Reading the interface of a minibinder, substitution by substitution

The starting design is an 87-residue minibinder that lays a helix and part of a β-sheet against a largely helical target, a bacterial transcriptional activator domain-containing protein from Lachnospiraceae (possibly just one domain of it).

Target sequence: MALNAPSTETKAELLKKAVDLYNGDLLRSASSEHWIIRQSVHYQHRYIGAVTELLKTLHQDQDYHCVHRYAAKALAIVPHSADIYYWLIHAIHKQGHTEIARSELRTAKHRLLDEDYAMLENRLSVEANMT

Starting design: MPRRRYRVLRRKFRSSSGDIVELVIVDEDGVARLTLKVNGKELLAQVGPGDDMRDAFDVILDLIEAKDENLEVLEVEEVEEEVEEEN

Computed backbone of the complex, before any changes:
Amino acid sequence: MALNAPSTETKAELLKKAVDLYNGDLLRSASSEHWIIRQSVHYQHRYIGAVTELLKTLHQDQDYHCVHRYAAKALAIVPHSADIYYWLIHAIHKQGHTEIARSELRTAKHRLLDEDYAMLENRLSVEANMT
Amino acid sequence: MPRRRYRVLRRKFRSSSGDIVELVIVDEDGVARLTLKVNGKELLAQVGPGDDMRDAFDVILDLIEAKDENLEVLEVEEVEEEVEEEN
Repeated sequence: MALNAPSTETKAELLKKAVDLYNGDLLRSASSEHWIIRQSVHYQHRYIGAVTELLKTLHQDQDYHCVHRYAAKALAIVPHSADIYYWLIHAIHKQGHTEIARSELRTAKHRLLDEDYAMLENRLSVEANMT
Repeated sequence: MPRRRYRVLRRKFRSSSGDIVELVIVDEDGVARLTLKVNGKELLAQVGPGDDMRDAFDVILDLIEAKDENLEVLEVEEVEEEVEEEN
């Protein structure tokens, strides 16, 4: 029996398509578009916000494979985002892939500022203790 | 007293490379259709719950604006009507 809760499947599917378009065929543009994103805090914030809404929607659907996939894609654009690393590692852990999650946490330690890494590790530790 | 809500949000842009982008949502009483066209080609079209489609509209708008910092706004339309129903 399905619950009467609102379905987020339509939203998640639409957001996946939109992010895929962003990464590919949305607006013909030179490779400098990635350069612009990296140089503009405002445009990086917009992108991170959009991807985070997708990741939250996928998480609500318990689609941890897609949370993992889209977080990894996002890190190619915003490689120093502790928020995106949280979603990546959290999803891998929810999939039961503890060693892969540990490997990604080591990668995050090398890429993130010490303060950002400490917050990421603390956030992940809180989630692990709640299970 | 029941009220029905009708809403249209439209954004049309010209990108820095000359692409024409049109993002539209039509929401009729909580059921909405979202479309994204680029150069007349429909790249996204979906029907769903109005709140979900409005959330998606905002996300897609953010992605468009993140893709091109020099968008020229060609059209902005926002219409909202409430119609009372007798039951």

The binder's helix rests on target L14, A18 and Y22, with salt bridges to K11 and R46. Its strands reach target L14 and L21 and the loop bearing L27 and R28. Every structure and every effect on binding described here comes from computation, not experiment. Each variant changes the binder and is compared with the reference, the best design so far.

1. Q: Is binding predicted to get worse or better with S17A? A: Better, most likely. In a binder loop, serine hydrogen-bonds to the backbone of target R28. Alanine bonds to R28 through its own backbone and packs against target R28 and A30, suggesting that the hydroxyl is dispensable. S17A joins the reference.

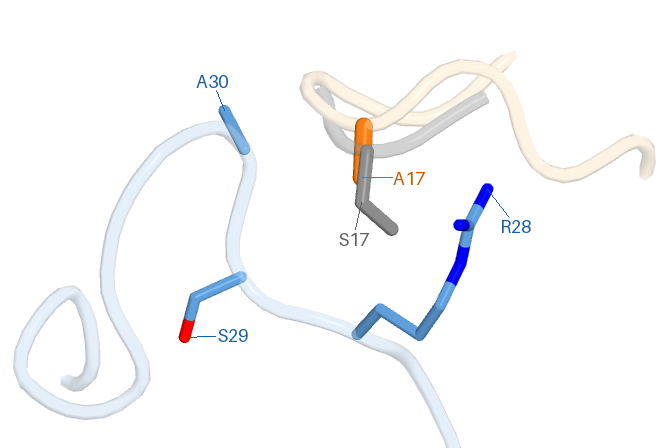
S17A beside target R28, S29 and A30, with the old side chain gray, the new one orange and target residues blue. Each close-up shows one of several predicted models, with close polar atoms joined by dashes; the discussion ignores those that don't recur across predictions.

2. Q: Would L43Y make a stronger or a weaker candidate in the model? A: Much weaker, it seems. Both side chains, on the binder's fourth strand, touch target L21, but with tyrosine, binder A17 and D19 lose hydrogen bonds to target R28 and binder S15 leaves target L27. The larger ring may shift the sheet. Leucine stays.

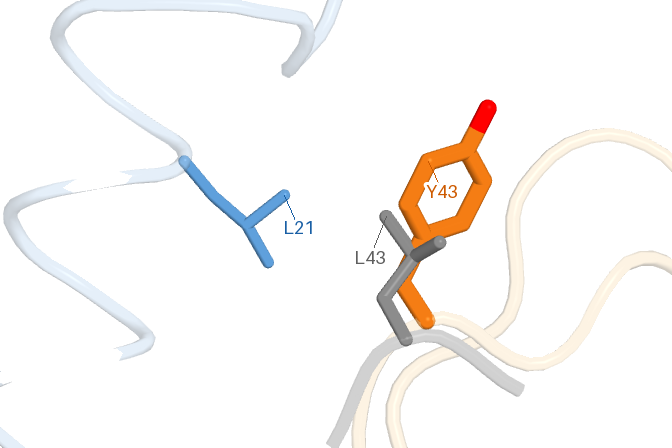
L43Y beside target L21.

3. Q: Is predicted binding lower or higher after A56Q? A: Far lower. This alanine in the binder's helix sits against target L14, and with glutamine no reliable complex emerges. A long polar side chain probably cannot fit this close, nonpolar contact. The reference is unchanged.

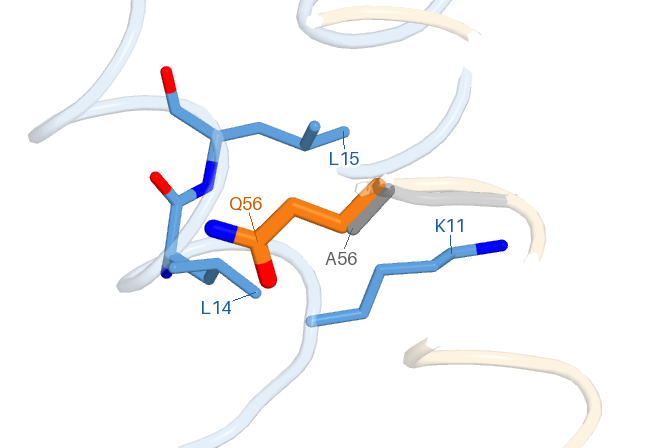
A56Q laid onto the earlier design's pose, with target K11, L14 and L15.

4. Q: How does predicted affinity change with L36F? A: It falls. Leucine on the binder's third strand only grazes target L21 and L26. Phenylalanine settles against L26, but binder S15 loses target L27 and binder A17 loses target R28. The added bulk seems to displace neighbouring contacts, and it is not kept.

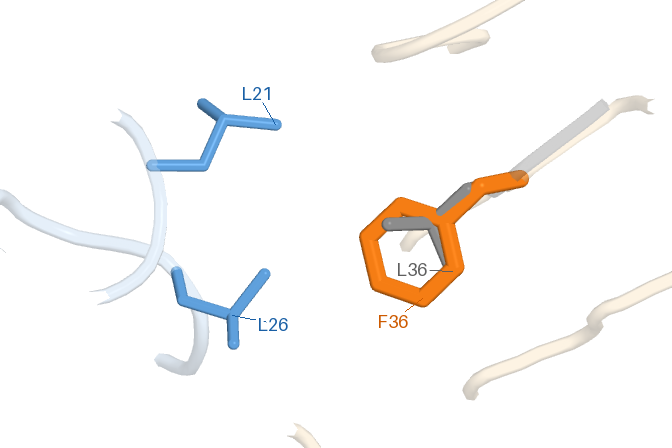
L36F near target L21 and L26.

5. Q: Is E65I expected to help or harm binding? A: Neither, really. Glutamate in the binder's helix both packs against target R46 and forms a salt bridge with it; isoleucine keeps just the packing. That bridge appears dispensable, perhaps because binder D62 also pairs with R46. The reference retains glutamate.

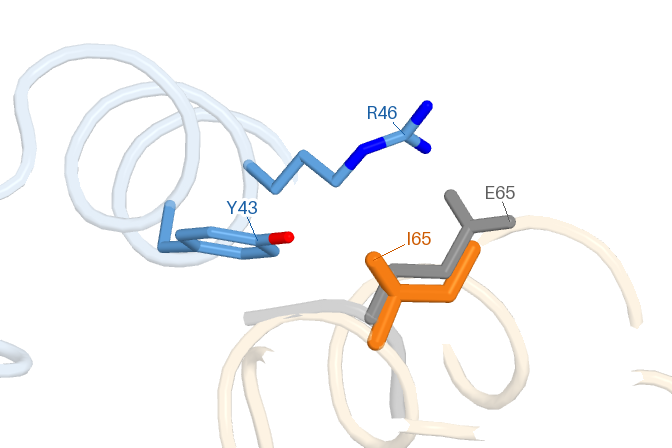
E65I near target Y43 and R46.

6. Q: Does modelled binding get worse or better with V59I+K67F? A: Much worse, most likely. In the binder's helix, V59 nestles against target L15, A50 and E53, while K67 lies along target Y22 and L27 and hydrogen-bonds to the Y22 backbone. The variant finds no dependable placement, and this pair alone cannot show which substitution is responsible. Both are dropped.

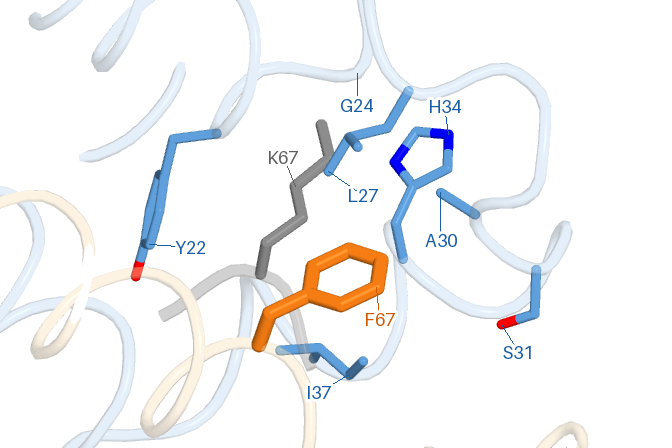
K67F amid target Y22, G24, L27, A30 and H34.

7. Q: Would L63I be a stronger or a weaker candidate, as computed? A: Far weaker, it seems. This helix leucine fills a hydrophobic hollow lined by target A18, V19, Y22, Y47 and A50. With isoleucine, the model cannot place the binder with confidence. The two are the same size, so branching next to the backbone is a plausible culprit. Leucine remains.

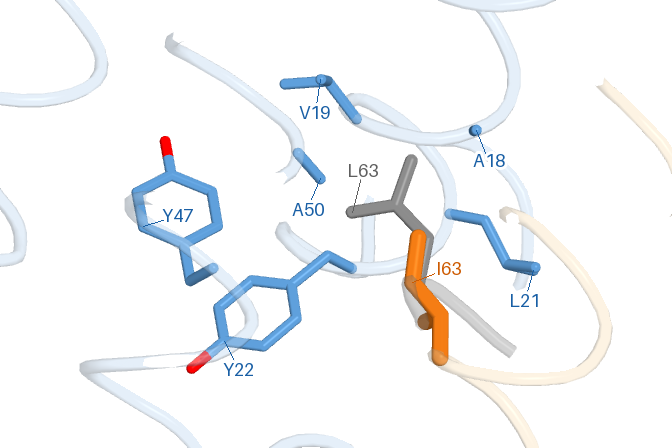
L63I with target A18, V19, Y22, Y47 and A50.

8. Q: Is binding expected to be lower or higher after A66L? A: Higher. Alanine, late in the binder's helix, touches target Y22 and Y47. Leucine also reaches target Y43 and R46, apparently filling spare room among the aromatic rings. Binder E69 gives up target Y43 and binder E65 stops packing on target R46, but the trade looks favorable. A66L enters the reference.

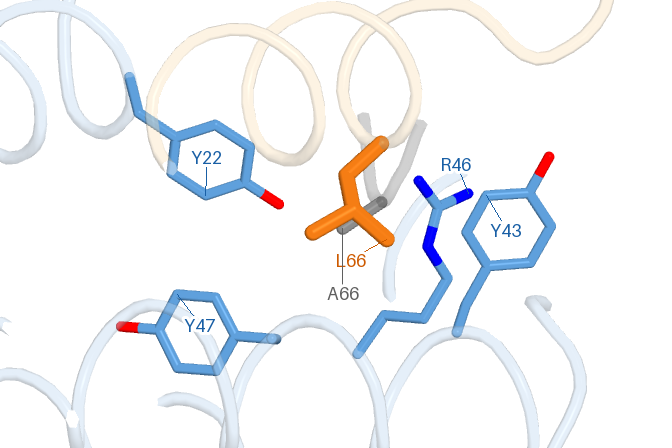
A66L among target Y22, Y43, R46 and Y47.

9. Q: What happens to predicted affinity with D55P? A: It falls sharply. Aspartate in the binder's helix forms a salt bridge with target K11, though it also lies near the like-charged target E53. Proline yields no trustworthy complex. It removes the charge and tends to break helices, and either could explain the result. Aspartate stays.

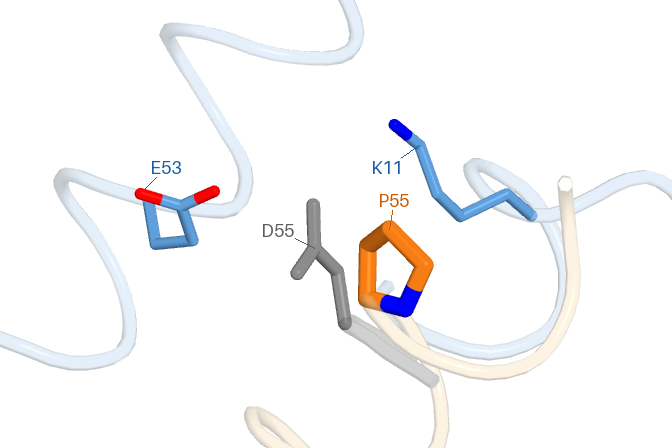
D55P near target K11 and E53.

10. Q: Does K67N help or harm predicted binding? A: It harms it greatly. The binder's lysine stretches across target Y22, L26 and L27 and bonds to the Y22 backbone. Asparagine still touches Y22 and L27, but loses L26 and bonds to the L27 backbone instead. Lysine's reach seems to matter, and it is retained.

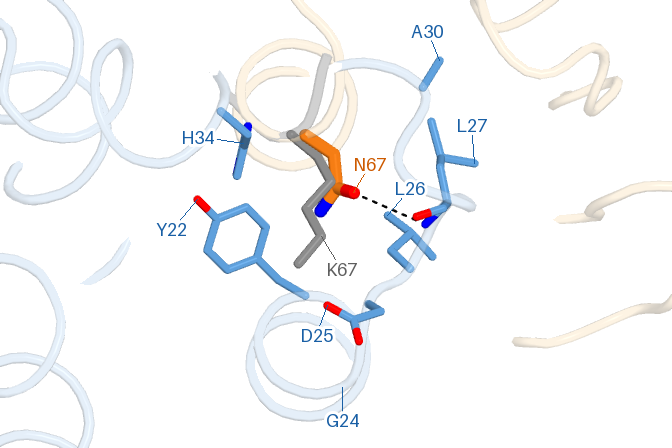
K67N beside target Y22, G24, L26 and L27.

11. Q: Should binding get worse or better with L66F, according to the model? A: Much worse, most likely. Phenylalanine keeps the binder leucine's contacts with target Y22, Y43, R46 and Y47 and adds A50. Those contacts do not explain the drop, though the rigid ring may crowd the site. The reference keeps leucine.

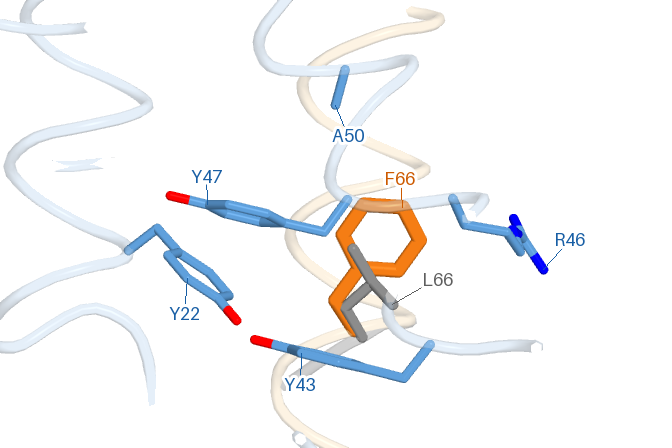
L66F among target Y22, Y43, R46, Y47 and A50.

12. Q: Would K67F by itself be a stronger or a weaker predicted binder? A: Far weaker, it seems. No convincing complex forms once the lysine spanning target Y22, L26 and L27 is replaced. Like asparagine, phenylalanine lacks a long flexible chain with a hydrogen-bond donor at its tip. K67F could thus account for variant 6, leaving the effect of V59I unknown. It is set aside.

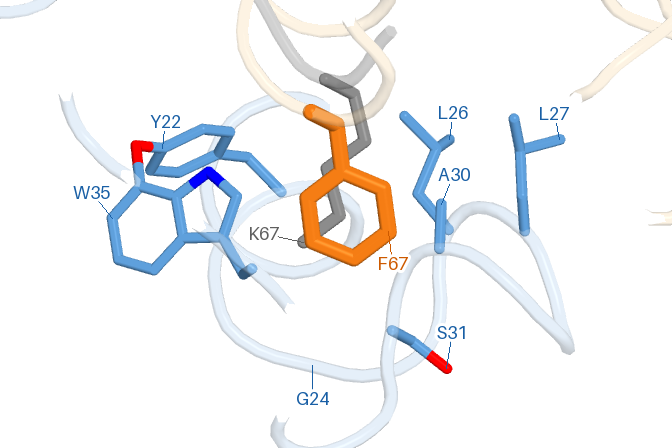
K67F with target Y22, G24, L26, L27 and W35.

13. Q: Is computed binding lower or higher after Q46G+L66A? A: Lower. Glutamine on the binder's fourth strand bonds to the backbone of target T10 and packs on L14, whereas glycine only brushes target E9 and L14. Alanine at binder position 66 keeps Y22 but loses target Y43, R46 and Y47. Undoing the gain of variant 8 plausibly contributes, though the two effects are not separated. Neither is adopted here.

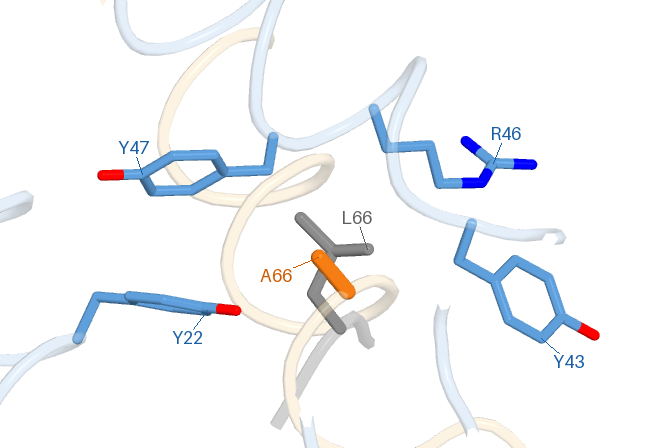
L66A among target Y22, Y43, R46 and Y47.

14. Q: How does predicted affinity respond to I60E? A: It drops steeply. Isoleucine in the binder's helix covers target L14 and A18, and glutamate leaves the binding arrangement uncertain. Burying a charge against these nonpolar residues is probably costly. Isoleucine stays.

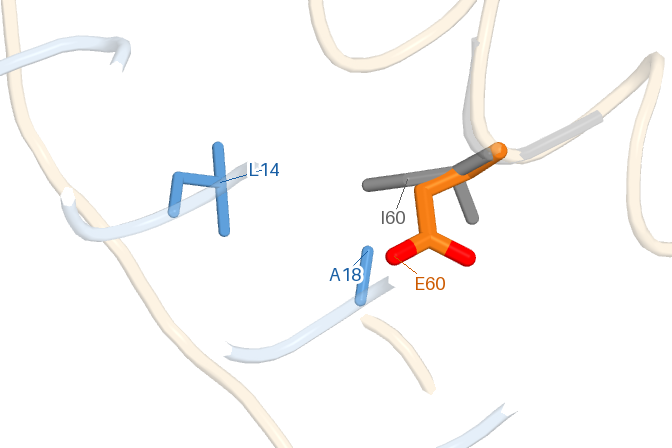
I60E laid onto the earlier design's pose, with target L14 and A18.

15. Q: Is I60L+D62M predicted to help or harm binding? A: To harm it. In the binder's helix, leucine keeps target A18 but loses L14, and methionine trades the salt bridge with target R46 for packing on R46 and A50. Binder L44 also loses target A18, and binder V59 loses target A50. Either substitution could be responsible, and neither is carried forward.

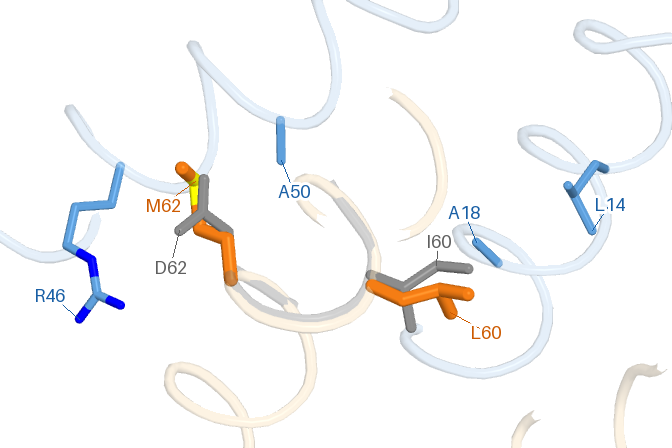
I60L+D62M with target L14, A18, R46 and A50.

16. Q: Does modelled binding get worse or better with A45K+Q46G? A: Better, most likely. On the binder's fourth strand, A45 has no steady target contact, while K45 forms a backbone-to-backbone hydrogen bond with target E9. Glycine gives up glutamine's bond to target T10 and most of its contact with L14, and binder M53 gains target K11. The strand may now pair more readily with the target's N-terminal loop. Neither substitution is tested alone, so they share the credit and join the reference together.

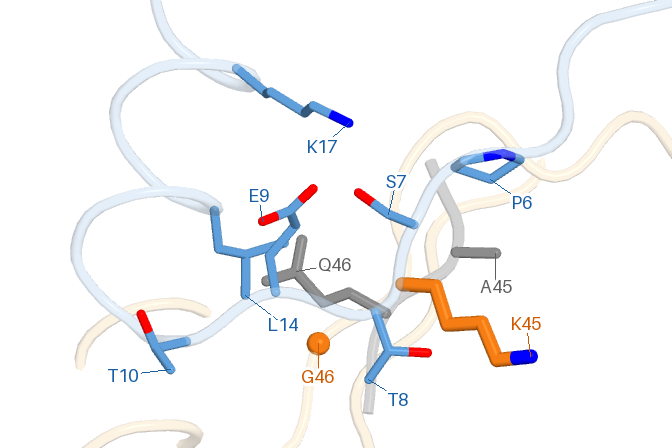
A45K+Q46G along target T8, E9, T10, L14 and K17.

17. Q: Would L66V be a stronger or a weaker candidate in the model? A: Weaker, it seems. Valine touches target Y22, Y43 and R46 but falls short of Y47. Binder K67 also loses a hydrogen bond to target G24, and binder A17 stops packing on target R28. With alanine and phenylalanine also faring less well, the site appears to suit leucine's size and shape. Leucine stays.

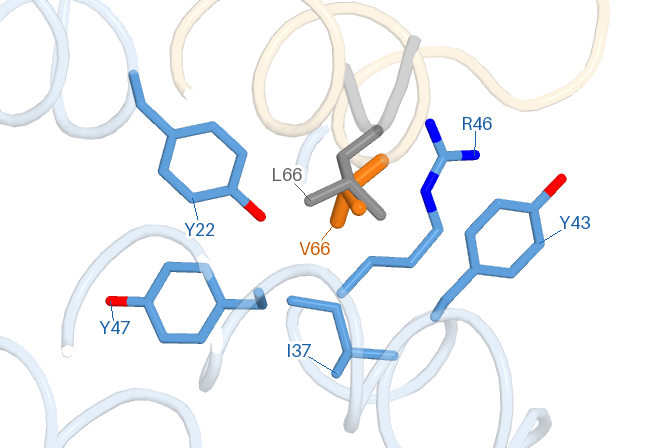
L66V among target Y22, I37, Y43, R46 and Y47.

18. Q: Is predicted binding lower or higher after L63F? A: Neither; essentially the same. Phenylalanine keeps target A18, V19, Y22 and A50 and adds Y47 and V51, while binder I60 loses target A18 and binder V38 loses target L27. Gains and losses may cancel. The hollow accepts a ring though not isoleucine, which again points to shape. The reference keeps leucine.

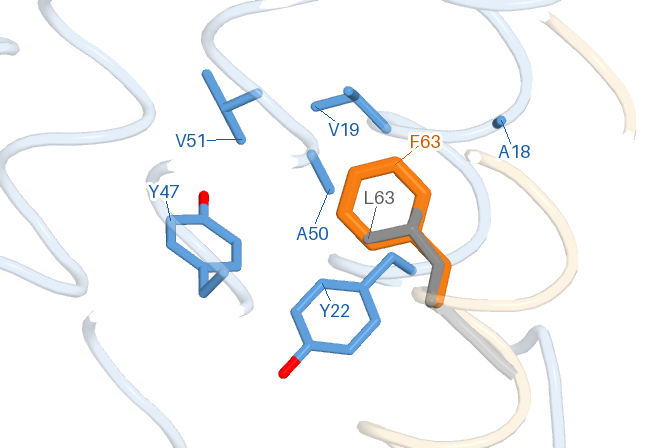
L63F with target A18, V19, Y22, Y47, A50 and V51.

19. Q: What does I64W do to predicted affinity? A: It lowers it. This helix isoleucine hardly reaches target L26 and L27. Tryptophan packs on L27, but binder V38 loses that contact, and binder D19 loses its hydrogen bond and salt bridge with target R28. As with L36F, extra bulk seems to unsettle the hold on this loop. It is not kept.

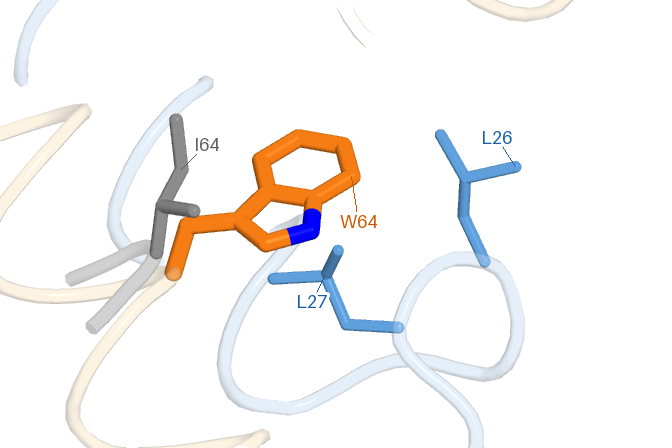
I64W near target L26 and L27.

The best design overall is variant 16, carrying S17A+A45K+Q46G+A66L. It is predicted to bind far better than the start, with a confidently modelled interface.

Final design: MPRRRYRVLRRKFRSSAGDIVELVIVDEDGVARLTLKVNGKELLKGVGPGDDMRDAFDVILDLIELKDENLEVLEVEEVEEEVEEEN

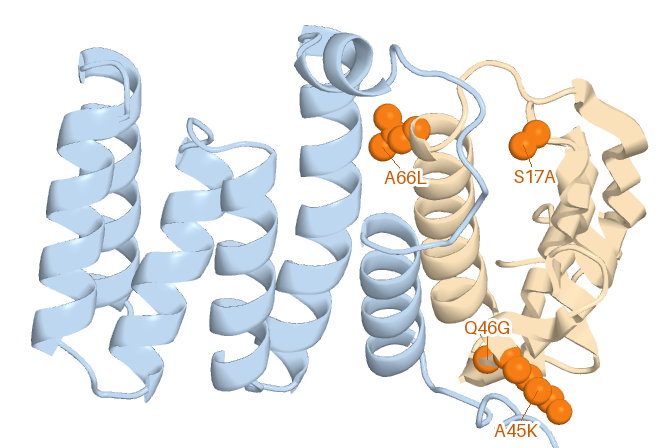
The whole final complex, with the target pale blue, the binder pale orange and side chains that differ from the start as orange spheres.

For this target, the predictions favor a closely fitted hydrophobic helix face: small alanine at binder position 56 against target L14, isoleucine at 60 over target A18, leucine or phenylalanine at 63 in the hollow by target V19 and Y22, and leucine at 66 among target Y22, Y43 and Y47. Lysine at 67 is preferred for its reach to the target backbone at Y22 and G24. Binder D55 and D62 supply acidic partners for target K11 and R46, though their charges are never tested cleanly; the charge of binder E65 seems optional.

Beyond the helix, the predictions favor alanine at binder position 17, with binder D19 also holding target R28, leucine at 43 against target L21, and the K45 and G46 pair, which brings backbone bonding to target E9. They disfavor large polar side chains at 56 and 60, proline at 55, isoleucine at 63, and aromatic replacements at 36, 43, 64, 66 and 67. A new contact is a poor bargain in these models when it costs the hold on the target's L27 and R28 loop.